Designing an antibody Fv against a DUF7660 domain-containing protein

The target is a DUF7660 domain-containing protein from Ornithobacterium rhinotracheale: MKTDNIYEFAKKVTSKQDFIQFLTFLIDDYKNKNDWVNDTIDLFLDGMMGYIQDSLTDEISWKNLTEIFLAAKVYE

The starting Fv, with each chain numbered sequentially: VH: EVQLVESGGGLVKPGGSLRLSCAASGYSLDKRHTHWVRQAPGKGLEWIGYIFALLGEAHYNEKFKTRFTISVDKAKNSAYLQMNSLRAEDTAVYYCTRLLGYTSGFGYWGQGTLVTVSS VL: DIQMTQSPSSLSASVGDRVTITCRASEDISDWLAWYQQKPGKVPKLLIYDADSLQTGVPSRFSGTGSGTDYTLTISSLQPEDVATYFCQQGYSLPHTFGQGTKLEIK

Predicted starting complex, target first:
């Protein structure tokens, strides 16, 4: 299954299965590397930490996790 | 060099609307939250909300949520504050700001734009 | 919302004096506290972040201390150019909130 816009798909994520599908799209997105700033594991984790901290949200959901992963690609 | 420049302030009558702009340079708005903060004349600072341009994700101080909307134009590397149903107490200098790294503090400020709400 | 209460609201001091301004949060903010200086007609300037970290370019006479709910900004030897209003701000939870300000004047 493919998506033309991972960011639009992410807005619709509400379930575990949606999140698993999102991860499939994210793996494919990484292979294309068009907009990945944080393209090593340490940079990705650092971006994730920064986004979580700056957002100041305490909620964990499949949707929030999707947002964290997307931000981690670029957050500096 | 990181720079933020606000514009769009002016005089508006009660009940009116105004859109403020925040043009960012020296970095991409997709990489950081952009915040709006205001200061009434002779008063303290009040946080309005933020947006993360990459996701189009905005969060608001509940005080403003029904009347103010934050948006972005990624192509112009700019954020916007749409203010509706303006009141006299909305008279203030409006700033766009950005946190200093992953810290508690806003390290980057524009020069501010004045909004005056008066009959 | 976390309330930030500054003390005093205003003060006057002489050049060379040690000045302290306090900020109390209504709940524990775990050192996520910033201090700002605002001179008349100017934009706020970050002085201290994370309770005790000095921003680049800020003179070393400024320092921050405190933890939990109680935080202090200290100017070790007041200079004429330090005339300003000072604000604290918590970055621990949304909405970000600021103290009401402390106006500092020279005698």
């Amino acid at each position: 299954m493919k998506t033309d816009n991972i960011y639009e798909f992410a807005k619709k994520v509400t379930s575990k299965q949606d999140f698993i599908q999102f991860l499939t799209f994210l793996i494919d997105d990484y292979k294309n590397k068009n907009d990945w700033v944080n393209d090593t594991i340490d940079l990705f984790l650092d971006g994730m930490m920064g986004y979580i901290q700056d957002s100041l949200t305490d909620e964990i959901s499949w949707k929030n996790l999707t947002e964290i992963f997307l931000a981690a690609k670029v957050y500096e | 060099e990181v720079q933020l420049v606000e514009s769009g302030g002016g005089l508006v009558k009660p009940g009116g609307s105004l859109r403020l702009s925040c043009a960012a340079s020296g970095y991409s708005l997709d990489k950081r939250h952009t915040h709006w903060v205001r200061q009434a004349p002779g008063k303290g600072l009040e946080w309005i909300g933020y947006i993360f341009a990459l996701l189009g994700e905005a969060h608001y101080n509940e005080k403003f949520k029904t009347r103010f909307t934050i948006s972005v134009d990624k192509a112009k590397n700019s954020a916007y504050l749409q203010m509706n149903s303006l009141r006299a107490e909305d008279t203030a200098v409006y700033y766009c700001t950005r946190l200093l790294g992953y810290t508690s503090g806003f390290g980057y400020w524009g020069q501010g734009t004045l909004v005056t709400v008066s009959s | 919302d976390i309330q930030m209460t500054q003390s005093p609201s205003s003060l006057s001091a002489s050049v060379g004096d040690r000045v302290t301004i306090t900020c109390r949060a209504s709940e524990d903010i775990s050192d996520w506290l910033a201090w700002y200086q605002q001179k008349p007609g100017k934009v706020p300037k970050l002085l201290i972040y994370d309770a005790d970290s000095l921003q680049t370019g800020v003179p070393s006479r400024f320092s921050g201390t405190g933890s939990g709910t109680d935080y202090t900004l200290t100017i070790s030897s007041l200079q004429p150019e330090d005339v300003a209003t000072y604000f604290c701000q918590q970055g621990y939870s949304l909405p970000h909130t600021f103290g009401q300000g402390t106006k500092l004047e020279i005698k």

Every structure and binding effect here comes from predicted complexes and their interface scores, not from measurement.

1. What does heavy-chain R32E + L54Y do to the starting design? Prediction: the modelled interaction gets much weaker, and the start remains the current lead. Heavy-chain R32 forms a salt bridge with target D54, while heavy-chain L54 rests against target Y7 and V74. The variant cannot be placed reliably, so its contacts are unknown. Glutamate may repel target D54, though the tyrosine could also contribute.

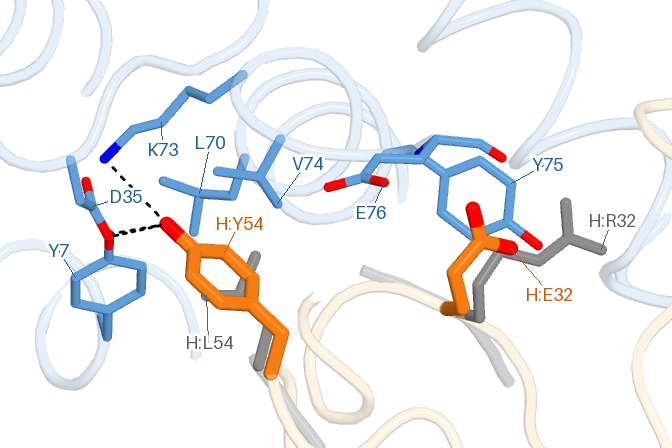
Heavy-chain R32E + L54Y near target Y7, V74, Y75 and E76, with old side chains gray, new ones orange and target residues blue. These views use one predicted model apiece and draw its polar contacts as dashes; some don't hold up in repeat predictions, and the text doesn't count them.

2. How does heavy-chain H33L + light-chain L94Y fare? Prediction: the pair is computed to be favorable and is kept. Leucine gives up the histidine's hydrogen bonds to target S55 and Y75 but stays against target D54 and Y75. Light-chain Y94 retains contact with target L56, adds S55 and hydrogen-bonds to the D54 backbone. Its longer reach and hydroxyl may help offset the lost bonds.

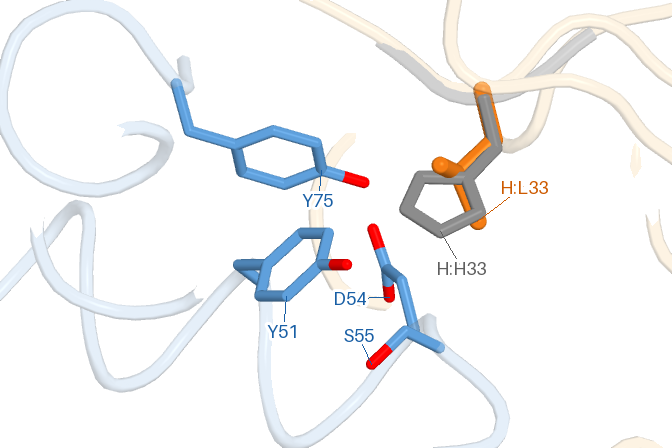
Heavy-chain H33L among target Y51, D54, S55 and Y75.

3. What follows from heavy-chain D30S + F52L? Prediction: the variant is far inferior by the score, and the current lead stays. Heavy-chain position 30 only grazes target V74 either way. Heavy-chain F52 lies against target Y51, A71 and Y75, and leucine loses A71, suggesting that it fills this partly aromatic site less well.

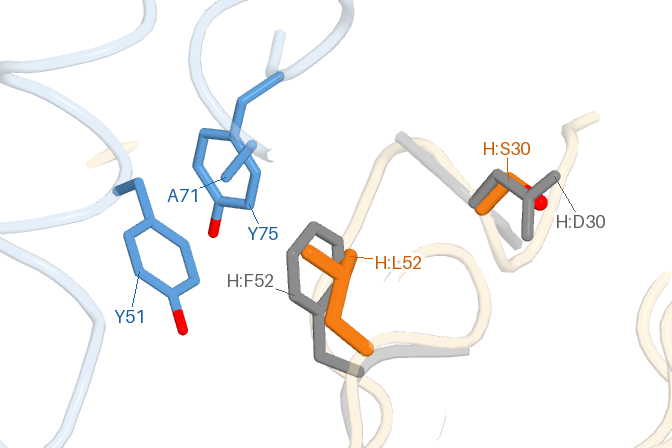
Heavy-chain D30S + F52L with target Y51, A71 and Y75.

4. What about heavy-chain D30N + K31R + L54F + E57T? Prediction: the modelled interaction gets stronger, and all four carry forward. Arginine keeps the lysine's salt bridge to target E76, adding contact with target V37 and hydrogen bonds to N38 and the V74 backbone. Threonine removes a negative charge near target E67. Phenylalanine still meets target Y7 and V74, and asparagine stays peripheral. Richer hydrogen bonding and less repulsion are plausible causes, but neither is isolated.

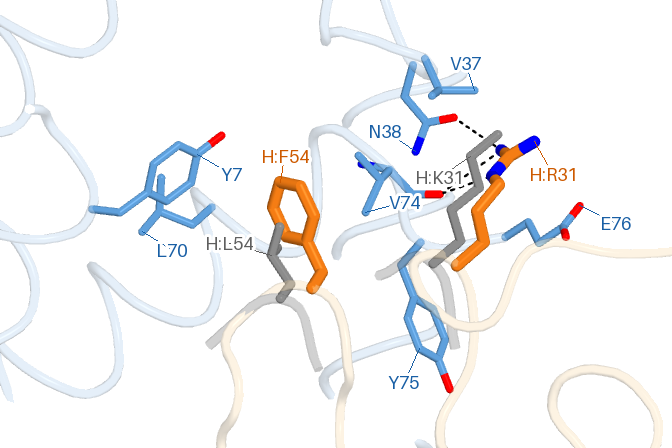
Heavy-chain K31R + L54F beside target Y7, V37, N38, V74 and E76.

5. Does heavy-chain G56E + T57S change the picture? Prediction: the score is about level, so neither is kept. Heavy-chain position 56 has no lasting target contact before or after, and serine loses only the threonine's faint contacts with target Y51 and E67. Both positions seem to contribute little direct contact.

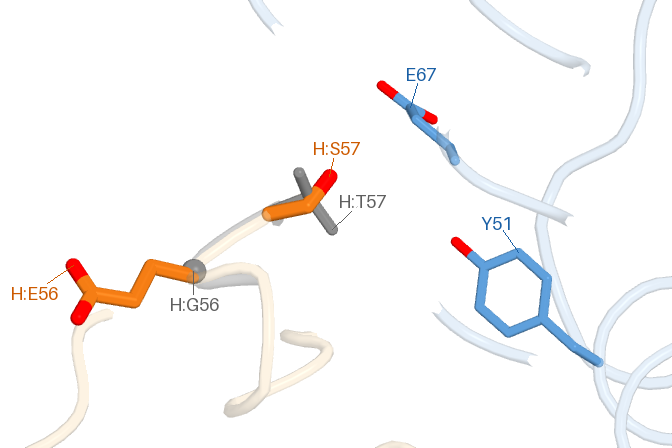
Heavy-chain G56E + T57S with target Y51 and E67.

6. How does heavy-chain G101R + light-chain H96R compare? Prediction: the computed effect is positive, making this the current lead. Where glycine only brushes target D54, heavy-chain R101 forms a salt bridge with target D46 and a hydrogen bond to the E76 backbone. Light-chain R96 comes just within reach of target Q53 and D54. Positive charge probably suits this acidic surface, even though heavy-chain Y102 loses some contacts.

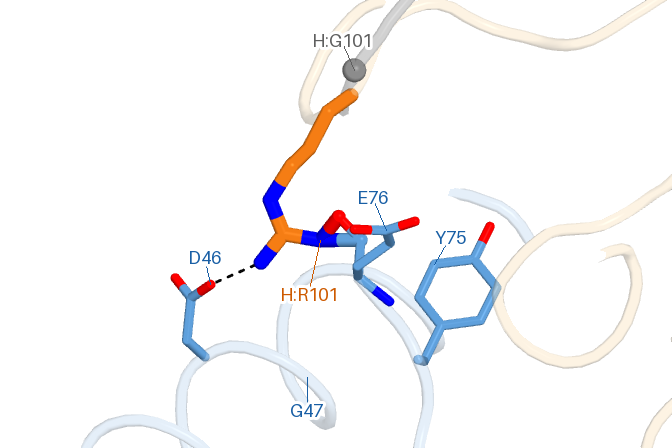
Heavy-chain G101R near target D46, Y75 and E76.

7. What happens with heavy-chain S104V + light-chain Q55E? Prediction: the modelled interaction is essentially unchanged, and the current lead stands. Valine lightly touches target Q53, where serine has no steady contact. Light-chain position 55 engages the target in neither form, which fits the neutral result.

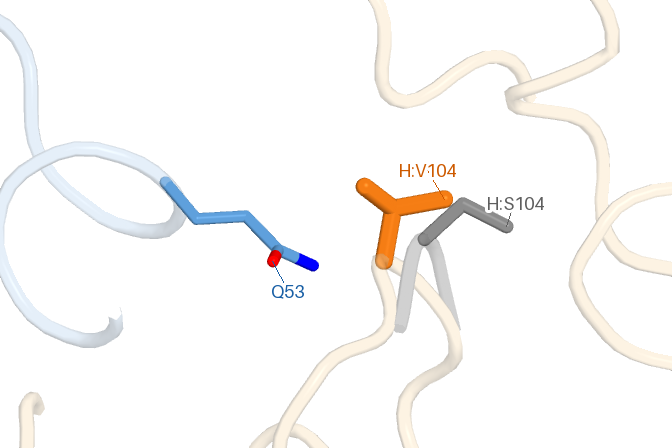
Heavy-chain S104V beside target Q53.

8. Where does heavy-chain T57S + Y102H land? Prediction: it roughly ties by the score and is not adopted. Serine, like threonine, skims target Y51 and E67. Histidine trades the tyrosine's hydrogen bonds with target D46 and Q53, and its contact with M49, for contact with target G50. The contacts do not explain why this costs so little.

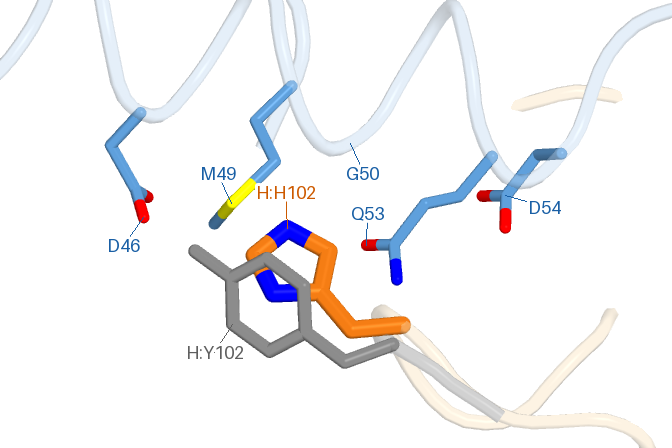
Heavy-chain Y102H among target D46, M49, G50 and Q53.

9. What is the effect of heavy-chain L33I + Y50F? Prediction: it is computed to be unfavorable, and both are dropped. Isoleucine keeps the leucine's contacts, adds target Y51 and hydrogen-bonds through its backbone to target Y75. Phenylalanine, lacking a hydroxyl, loses the hydrogen bond to the target L56 backbone and the packing there. That loss may outweigh the gains.

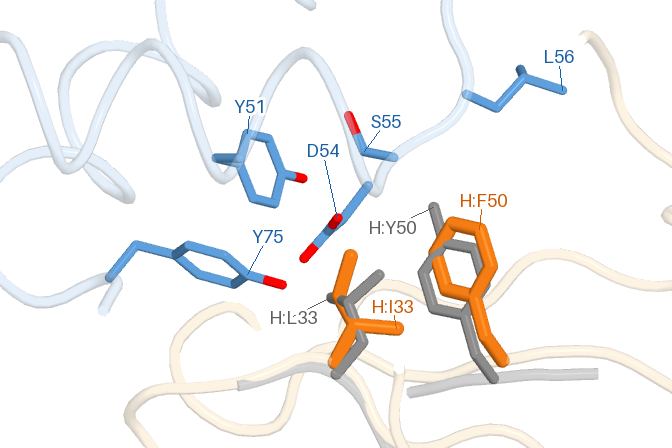
Heavy-chain L33I + Y50F with target Y51, S55, L56 and Y75.

10. How does the design respond to heavy-chain R31G + L33M? Prediction: the modelled interaction gets weaker, leaving the current lead in place. Glycine preserves the backbone hydrogen bond with target E76 but loses the salt bridge and the links to target V37, N38 and V74. Methionine adds contact with target Y51, apparently too little to make up for the arginine.

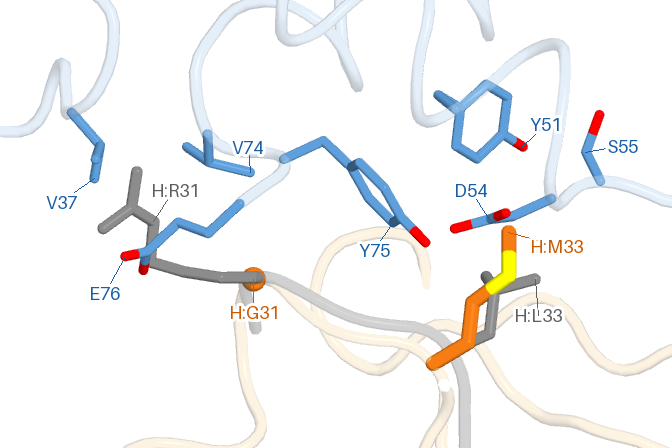
Heavy-chain R31G + L33M near target V37, Y51, Y75 and E76.

11. And heavy-chain R31N + F52W? Prediction: the computed effect is strongly negative, and the pair is set aside. Asparagine hydrogen-bonds to target E76 but lacks the arginine's charge and reach. Tryptophan keeps target Y51 and A71 while exchanging Y75 for L70. Both the missing salt bridge and the fit of the larger ring could matter.

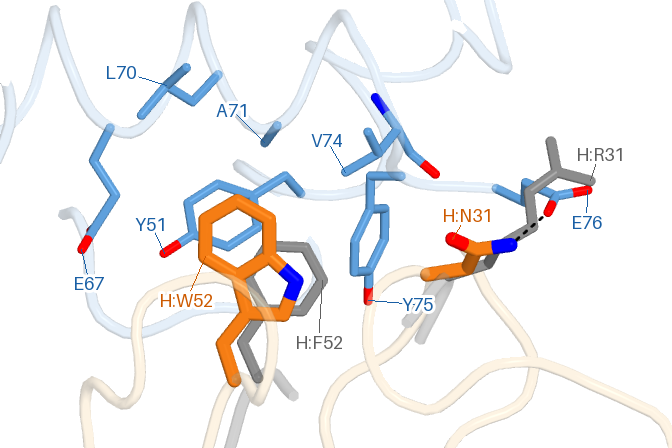
Heavy-chain R31N + F52W with target Y51, L70, A71, Y75 and E76.

12. What comes of heavy-chain L33V + F54G + Y102Q + light-chain Y94K? Prediction: it is markedly inferior by the score and is discarded. Valine meets target Y51 instead of D54, S55 and Y75. Glycine leaves only a trace of the ring's contact with target Y7, D35 and V74, and lysine loses the hydrogen bond to the target D54 backbone. Glutamine still lies along target M49, so losses at the other positions seem the likelier cause.

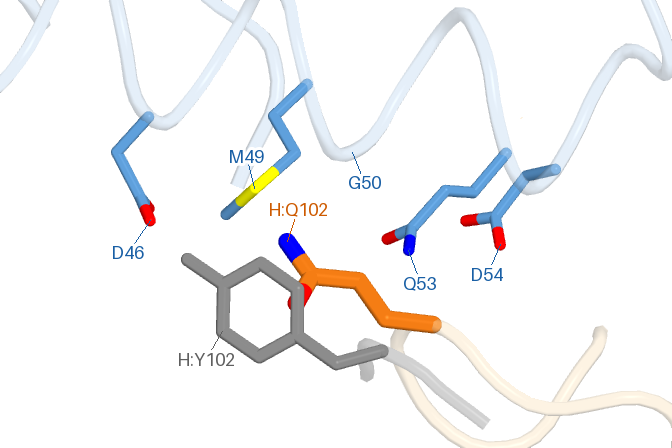
Heavy-chain Y102Q among target D46, M49, G50, Q53 and D54.

13. How does heavy-chain L55Y + R101N perform? Prediction: the modelled interaction gets far weaker, so the current lead holds. Tyrosine keeps target E67 and L70 and bonds through its backbone to target K11, but loses Y7. Asparagine retains the hydrogen bond to the target E76 backbone without the salt bridge to D46. Lost charge pairing and altered packing may both contribute.

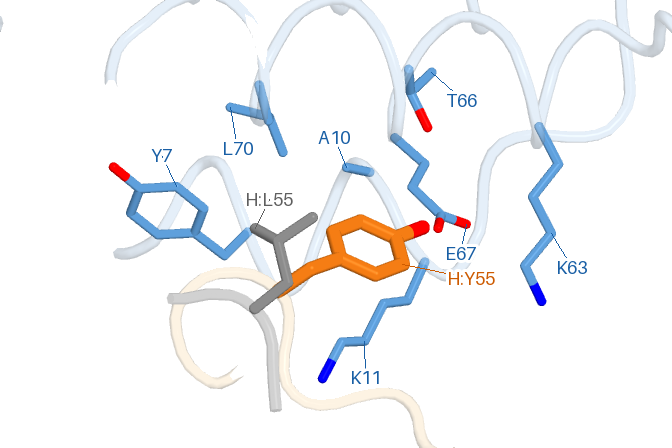
Heavy-chain L55Y near target Y7, K11, E67 and L70.

14. What does heavy-chain L33N + F54L + R101S + light-chain Y94F bring? Prediction: the set is computed to be highly unfavorable and is not kept. Asparagine hydrogen-bonds to target D54 and S55 but leaves Y75. Leucine holds only target Y7, serine loses the salt bridge to target D46, and phenylalanine cannot hydrogen-bond to the target D54 backbone. The new polar bonds appear unable to cover these combined losses.

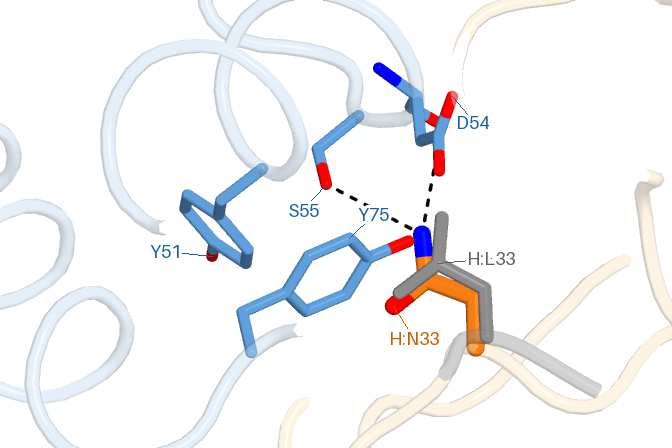
Heavy-chain L33N among target Y51, D54, S55 and Y75.

15. What results from heavy-chain L99Y + S104V? Prediction: the pair is superior by the score and carries forward. Tyrosine lies against target D54, as leucine does, and valine now settles against target Q53, while heavy-chain Y102 loses its backbone hydrogen bond to that residue. The same valine is part of a neutral pair in step 7, so the larger tyrosine may help directly or by positioning it.

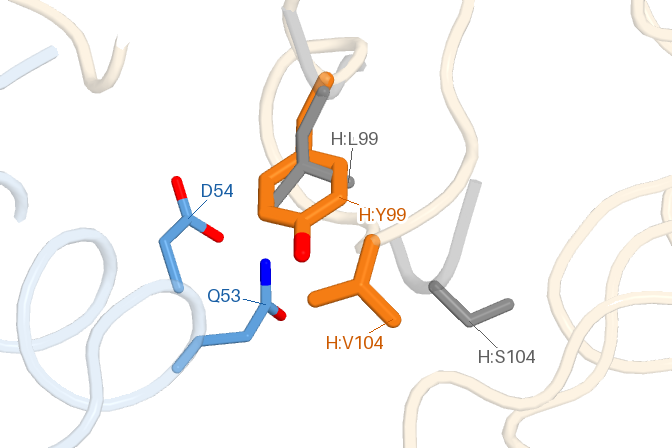
Heavy-chain L99Y + S104V beside target Q53 and D54.

The best design combines the replacements from steps 2, 4, 6 and 15. It is far superior to the start by the score, and its interface is predicted with confidence.

Its sequence: VH: EVQLVESGGGLVKPGGSLRLSCAASGYSLNRRLTHWVRQAPGKGLEWIGYIFAFLGTAHYNEKFKTRFTISVDKAKNSAYLQMNSLRAEDTAVYYCTRYLRYTVGFGYWGQGTLVTVSS VL: DIQMTQSPSSLSASVGDRVTITCRASEDISDWLAWYQQKPGKVPKLLIYDADSLQTGVPSRFSGTGSGTDYTLTISSLQPEDVATYFCQQGYSYPRTFGQGTKLEIK

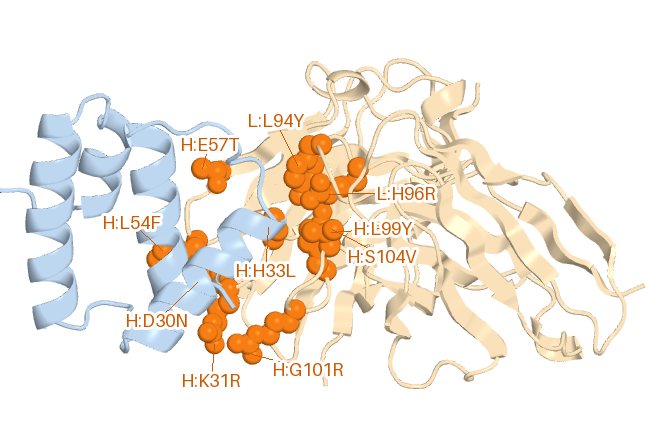
The final complex, with the target pale blue, the binder pale orange and side chains that differ from the start as orange spheres.

For this target, the predictions favor long, positive side chains facing its acidic residues: heavy-chain R31 at target E76, heavy-chain R32 at target D54 and heavy-chain R101 at target D46. Near target E67, they lean toward a small neutral residue at heavy-chain position 57.

They also favor well-fitted hydrophobic groups. Heavy-chain L33 and F52 meet target Y75, heavy-chain F54 and L55 cover target Y7, L70 and V74, and heavy-chain Y99 and V104 lie against target D54 and Q53. Tyrosine seems to suit heavy-chain position 50 and light-chain position 94, where a hydroxyl can reach the target backbone. Heavy-chain position 102 appears more forgiving, at least of histidine.

The predictions argue against removing those arginines or hydroxyls, resizing heavy-chain F52 or shrinking heavy-chain F54. Since every step combines replacements, each of these single-position preferences remains an inference.